# Tuning a helical minibinder against a frog protein

The starting design was an 85-residue minibinder with three helices, all of which touched its target, a P2X purinoreceptor 7 intracellular domain-containing protein from Pipidae frogs. Every structure and binding effect described here was computed, and none was measured.

Target sequence: MSGYNDFMFYESDYEDGESDYEGTCDWCKCDHCSYIGEYNLCCQDIPKIFRKTQEYGVPCITLHPGFEPVVLNDFVLETAYCGYHPYKNWENYYPQYRYTAYRQLVRWCWGYLGKNNRVQLPSCAISKIRRTFN

Starting binder: QAQREARLSAEWARYYVQLLRAEYELDQLEEEEEENGNGSEARRARIAEVRREIEELEEILGSKDFTPEELLRLFAEVNALLEAQ

Structure prediction before any mutation:
Amino acid sequence: MSGYNDFMFYESDYEDGESDYEGTCDWCKCDHCSYIGEYNLCCQDIPKIFRKTQEYGVPCITLHPGFEPVVLNDFVLETAYCGYHPYKNWENYYPQYRYTAYRQLVRWCWGYLGKNNRVQLPSCAISKIRRTFN
Amino acid sequence: QAQREARLSAEWARYYVQLLRAEYELDQLEEEEEENGNGSEARRARIAEVRREIEELEEILGSKDFTPEELLRLFAEVNALLEAQ
């Protein structure tokens, strides 16, 4: 029974829509955006994320040196999942990798938001996560 | 400097584990609050306390820019702490 952790499934919102090819989009400023259904958001248009990319002088959050170890690293994601869910076992399948990655990205950029606060994530990051854990 | 880096890594890992546990507790407390409606004043006081602790821990953890190597080392320490429990 997973009643206590049902609220953690808000990460499934980031699984809506199919990814297109990564490429040029007319609304893209970072050169790494993709069309994902109706979810067309560039990382440079998100203030919390833009601050991080500006700090390091990179055009895209997926090029930030912290992105890969925080969001895409298998060991880091497994460790974070075990911390998030101290009474559940890591099952080593891709939805758990992707959902944990989304949560890691949100925490990295916004901190803890709670179950009633949602943010939109940039298409470049969602696409990268989906391609890494498919 | 090696001494400082080792101390910082262990210190940051303890903060990170504390944050993970606080967030877990808060999620459980808030779910219980929704289920019970009227709530307990003790539970609401605990919720407020844990939210303050999370804010403090996030301020501490957000004060450092970790290089990729430092992040991997941090998570190795975090994993060791979680497995010791």
């Amino acid at each position: 029974m997973s009643g206590y952790n049902d609220f953690m499934f808000y990460e499934s919102d980031y699984e809506d829509g199919e990814s297109d090819y990564e490429g040029t989009c007319d609304w893209c400023k970072c050169d790494h955006c993709s069309y994902i259904g109706e979810y067309n958001l560039c990382c440079q248009d998100i203030p919390k994320i833009f601050r991080k990319t500006q700090e390091y002088g990179v055009p895209c959050i997926t090029l930030h040196p912290g992105f890969e170890p925080v969001v895409l690293n298998d060991f880091v994601l497994e460790t974070a999942y075990c911390g998030y869910h101290p009474y559940k076992n890591w099952e080593n399948y891709y939805p758990q990798y992707r959902y944990t990655a989304y949560r890691q990205l949100v925490r990295w950029c916004w901190g803890y938001l709670g179950k009633n606060n949602r943010v939109q994530l940039p298409s470049c990051a969602i696409s990268k996560i989906r391609r890494t854990f498919n | 400097q090696a001494q400082r880096e080792a101390r910082l890594s262990a210190e940051w890992a303890r903060y990170y584990v504390q944050l993970l546990r606080a967030e877990y507790e808060l999620d459980q407390l808030e779910e219980e609050e929704e289920e019970n409606g009227n709530g307990s004043e003790a539970r609401r006081a605990r919720i407020a306390e844990v939210r303050r602790e999370i804010e403090e821990l996030e301020e501490i953890l957000g004060s450092k820019d970790f290089t990729p190597e430092e992040l991997l080392r941090l998570f190795a320490e975090v994993n060791a702490l979680l497995e010791a429990q």

On helix 1, L20 lay against target G83 and Y84, and Y24 against target P86 and Y87. Binder E23, D27 and E34 formed salt bridges with target R107, R103 and K115, respectively. Helices 1 and 2 both met target Y112, while helix 3 ran past target P65, P69, V76 and T79.

Each trial mutated the best design so far, called the reference, and was compared with it.

## Trial 1: D27E+E31F

D27E+E31F came out behind in the prediction and was dropped. Binder D27 had paired with target R103 and hydrogen-bonded to target Y112, while binder E31 touched target Y4. The variant could not be placed reliably, but the longer glutamate may have fitted those polar partners poorly.

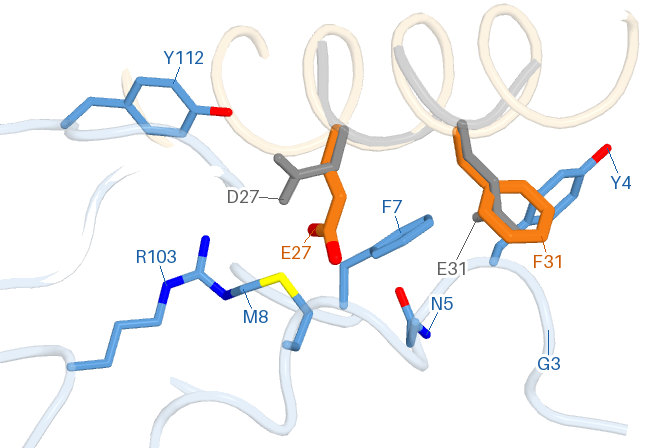
D27E+E31F near target Y4, R103 and Y112, with old side chains in gray, new ones in orange and target residues in blue. These views use one predicted model apiece and draw its polar contacts as dashes; the text follows the consensus of the predictions, so the two can differ.

## Trial 2: Y24H+L26I+N79D

With Y24H+L26I+N79D, the design was expected to be a much weaker binder. The original side chains had touched target P86 and Y87, Y112, and F75 and T79, respectively. With three patches altered and no dependable model of the complex, the cause stayed unclear.

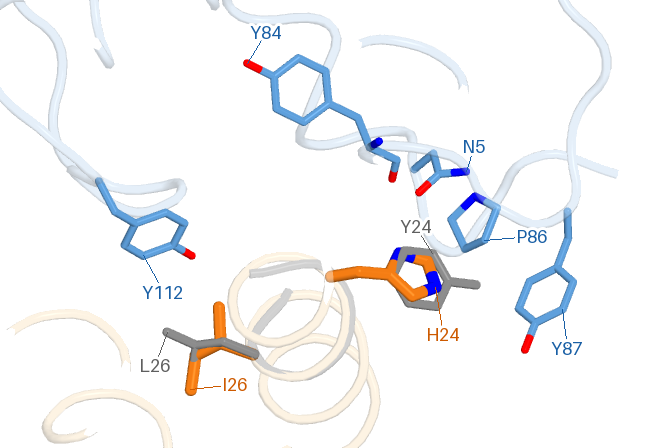
Y24H+L26I with target P86, Y87 and Y112.

## Trial 3: L20F

L20F came out far ahead in the prediction and became the reference. The phenylalanine kept leucine's contacts with target G83 and Y84 and added A80 and R107. Glycine leaves room on a helix surface, which the broad ring probably filled better. Binder L19 also reached target R107, and binder P68 met target P69.

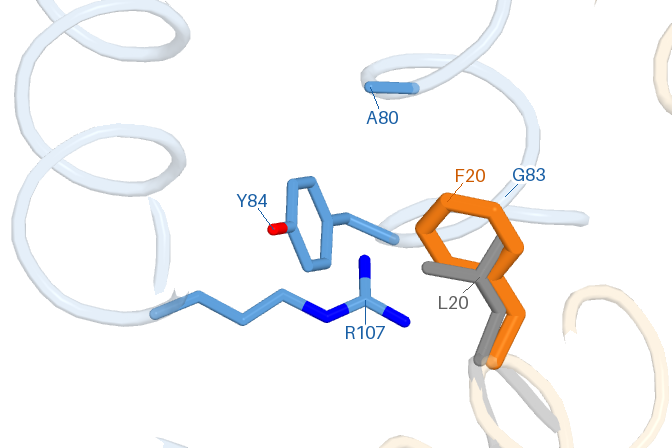
L20F with target A80, G83, Y84 and R107.

## Trial 4: V78D

V78D fell far behind in the prediction. The valine had rested on target T79, and no trustworthy arrangement emerged with aspartate. A likely reason is the cost of stripping water from a charged group where a nonpolar one had sat.

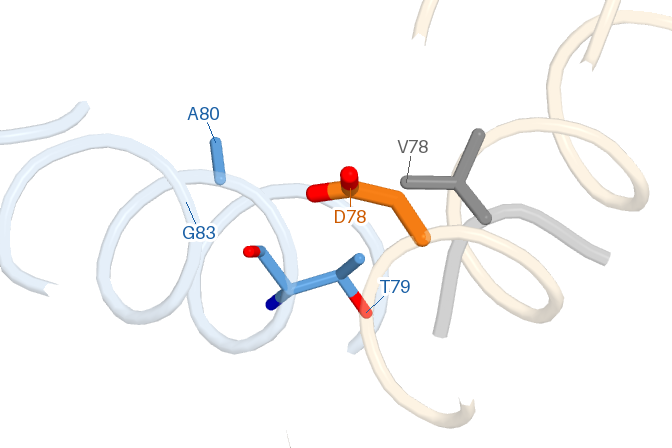
V78D beside target T79, A80 and G83.

## Trial 5: L19F+R51E+N79Y

L19F+R51E+N79Y was expected to give a much weaker binder. Binder F19 only grazed target R107, where leucine had packed, and binder F20 lost that residue. Binder Y79 still met target F75 and T79, and position 51 had no lasting contact either way. No single mutation could be blamed.

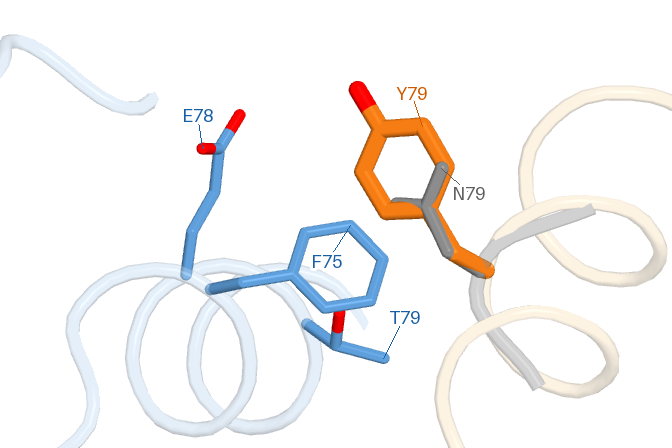
N79Y alongside target F75, E78 and T79.

## Trial 6: E58D+G62R

E58D+G62R came out about level in the prediction, so the reference stayed. The shorter D58 preserved the contact with target G111 and the hydrogen bond to the target Y112 backbone. Binder R62 gained a hydrogen bond to the target W110 backbone, perhaps offset by binder D65 approaching the similarly charged target E55.

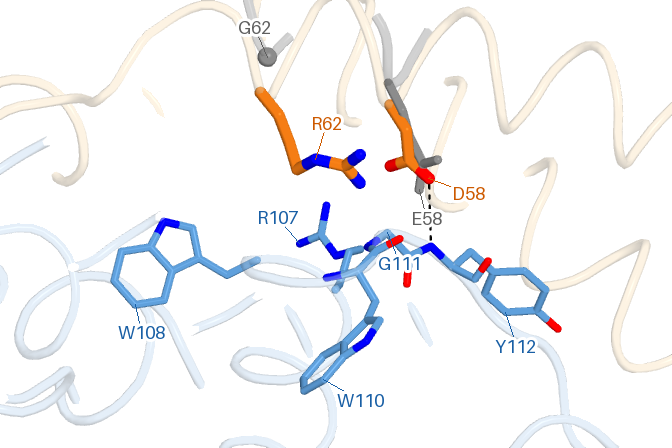
E58D+G62R with target W110, G111 and Y112.

## Trial 7: G62R+F75W

G62R+F75W was expected to make a stronger binder, and both mutations were carried forward. Binder W75 retained target V76 and T79 and extended to A80 and Q104, while binder R62 found no steady partner this time. The larger ring is a plausible explanation, although it was never tested alone and binder D65 also gained a hydrogen bond to target Y56.

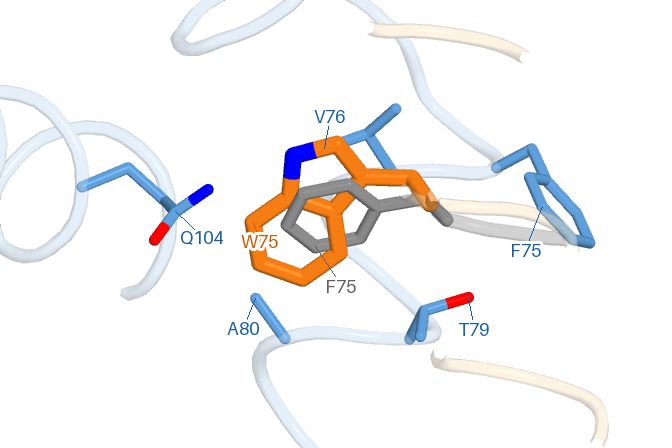
Binder F75W with target V76, T79, A80 and Q104.

## Trial 8: F20L+Q28E+W75S

The prediction put F20L+Q28E+W75S far behind, with no reliable placement on the target. Binder Q28 had made no regular contact, whereas both rings had packed around target A80. Shrinking them probably removed important nonpolar surface.

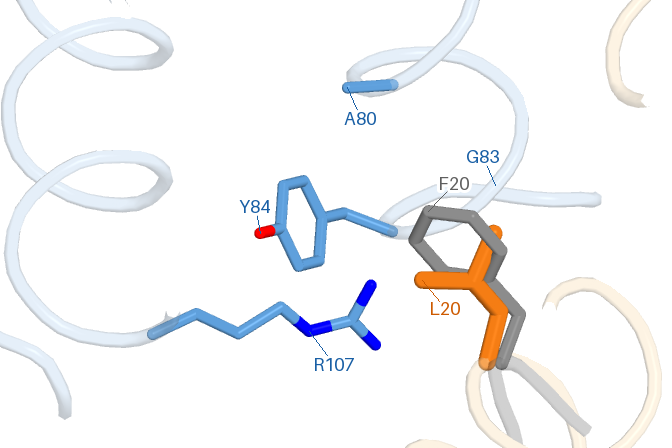
F20L near target A80, G83, Y84 and R107.

## Trial 9: P68Y+L71W

P68Y+L71W left the prediction essentially unchanged and was not kept. Position 68 traded target P65 for E68, P69 and a hydrogen bond to N73. Binder W71 kept target P69, hydrogen-bonded to its backbone and added target V70, while binder D65 lost target Y56. Extra contacts did not guarantee a predicted gain.

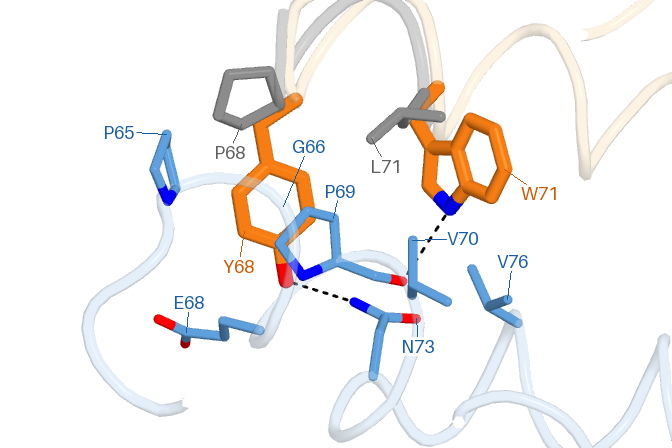
P68Y+L71W among target P65, E68, P69, V70 and N73.

## Trial 10: L26K+E35D+L82I

A much weaker binder was expected from L26K+E35D+L82I. The binder shifted, with K26 still on target Y112 and position 35 losing a faint contact with target S2. Binder L82 had nestled against target C82, but isoleucine only brushed that area, possibly because it branches closer to the backbone.

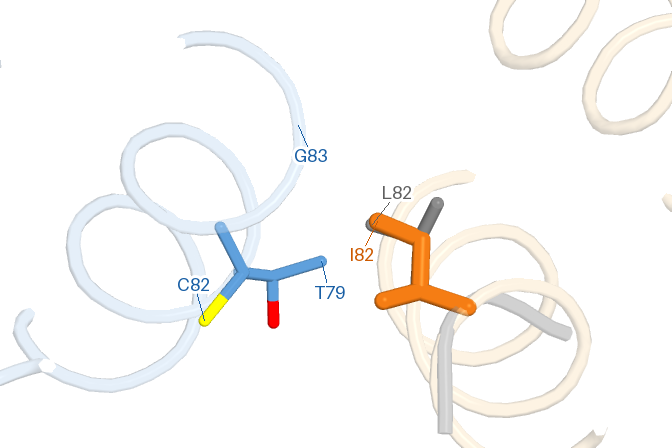
L82I beside target T79, C82 and G83.

## Trial 11: D27E+E34Y

D27E+E34Y came out far behind in the prediction. The salt bridges to target R103 and K115 both disappeared, the binder moved, and its E27 scarcely reached target Y112. This second setback involving D27E suggested that length mattered there, though the mutation was never isolated.

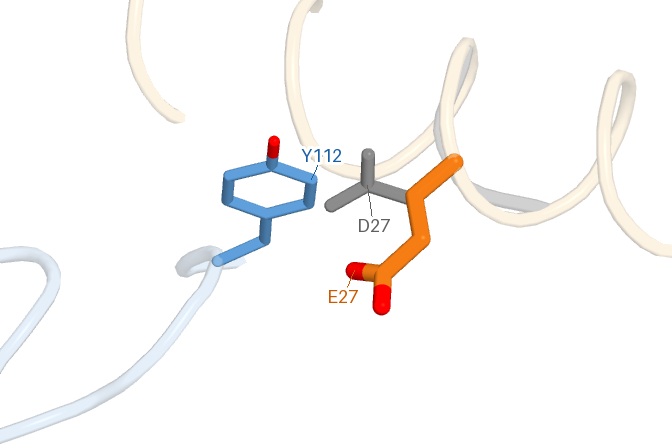
D27E next to target Y112.

## Trial 12: R7A+F20E+W75F

R7A+F20E+W75F was expected to be a far weaker binder, and its position on the target was uncertain. Binder R7 had lacked a steady partner. The likelier culprits were a charge replacing the ring on target G83 and Y84, and a smaller ring where tryptophan had reached target A80 and Q104.

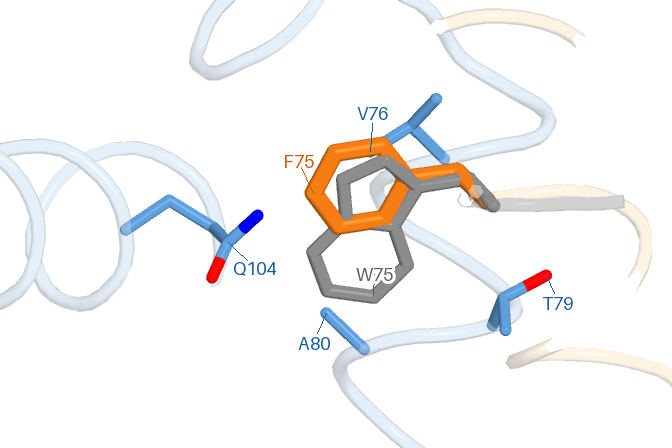
W75F with target V76, T79, A80 and Q104.

## Trial 13: E31A+E58W+D65Y

E31A+E58W+D65Y landed far behind in the prediction and gave no convincing complex. The three acids had contacted target Y4, G111 and Y112, and Y56, respectively. Bulky tryptophan may have disrupted the backbone hydrogen bond that either acid could make from position 58, but the other mutations could also have contributed.

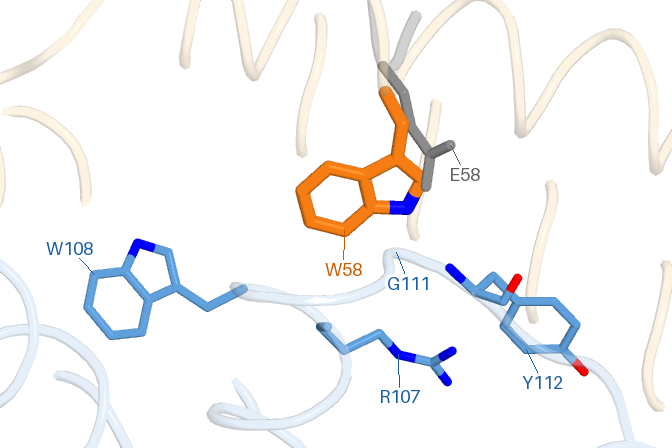
E58W near target R107, G111 and Y112.

## Trial 14: R7A+L19F+E58D

R7A+L19F+E58D came out ahead in the prediction and became the reference. Binder F19 kept target R107, binder D58 kept its earlier contacts, and both gained packing against target Y112. Position 7 stayed uninvolved, binder Y16 and F20 lost target R107, and binder L26 lost target Y112. L19F had earlier appeared in a losing combination and E58D in a neutral one, so their value may depend on context.

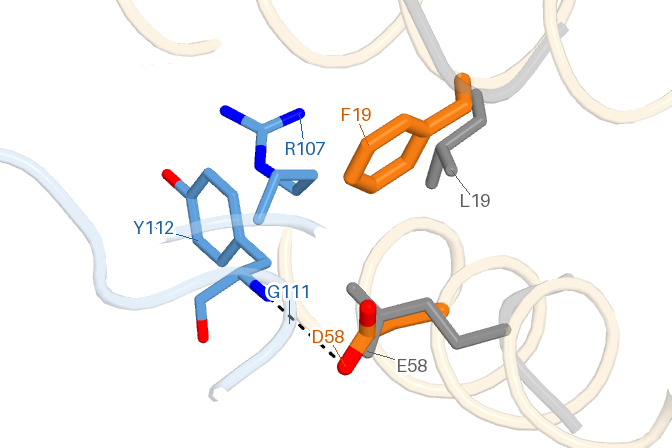
L19F+E58D with target R107, G111 and Y112.

## Trial 15: E23R+D65N+P68T

With E23R+D65N+P68T, a weaker binder was expected. Position 23 exchanged its salt bridge to target R107 for one to target D6, but the arginine sat near the positive target R103, a possible source of repulsion. Binder F19 also lost target Y112. Removing binder D65's charge near target E55 and hydrogen-bonding binder T68 to the target P65 backbone apparently did not compensate.

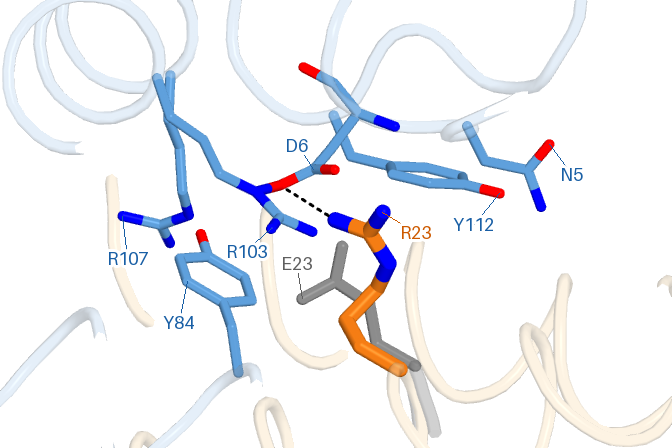
E23R among target D6, R103, R107 and Y112.

## Trial 16: E23D+R51E+K64V

E23D+R51E+K64V roughly tied with the reference in the prediction and was not adopted. Position 23 left target R107 and Y112 for target Y84 and a salt bridge with R103. Positions 51 and 64 made no consistent contact before or after. Either acid at position 23 seemed able to find an arginine.

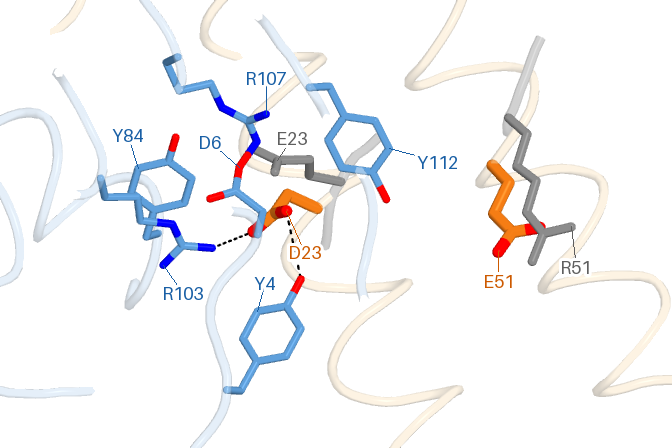
E23D+R51E with target Y84, R103, R107 and Y112.

## The final design

The best design came from trial 14 and carried R7A+L19F+L20F+E58D+G62R+F75W. It was expected to be a much stronger binder than the start, and its interface was modelled with confidence.

Final binder: QAQREAALSAEWARYYVQFFRAEYELDQLEEEEEENGNGSEARRARIAEVRREIEELDEILRSKDFTPEELLRLWAEVNALLEAQ

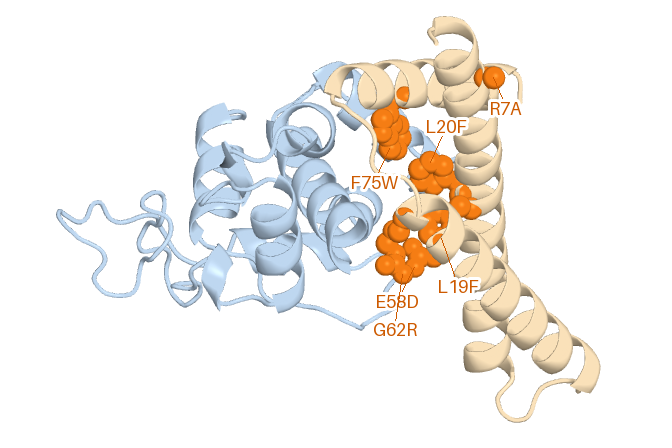
The final complex, with the target in pale blue, the binder in pale orange and side chains that differ from the start as orange spheres.

## What this target wants from a binder

The predictions favored large aromatic side chains against the target helix spanning V76 to Y84. The clearest case was binder F20, over target G83 and Y84. Binder W75, near target A80 and Q104, and binder F19, against target R107 and Y112, were supported only in combinations.

Around those rings, the favored designs kept acids: glutamate or aspartate at binder position 23 for target R107 or R103, either acid at 58 for the target Y112 backbone, and E34 for target K115. Keeping binder D27 also looked prudent, although it was not among the final contacts.

The clearest thing to avoid was aspartate in place of binder V78, which packed against target T79. Combinations that shrank the rings at binder positions 20 and 75, reversed the charge at 23, put tryptophan at 58 or replaced N79 were also predicted to weaken binding, while extra bulk at 68 and 71 brought no predicted benefit.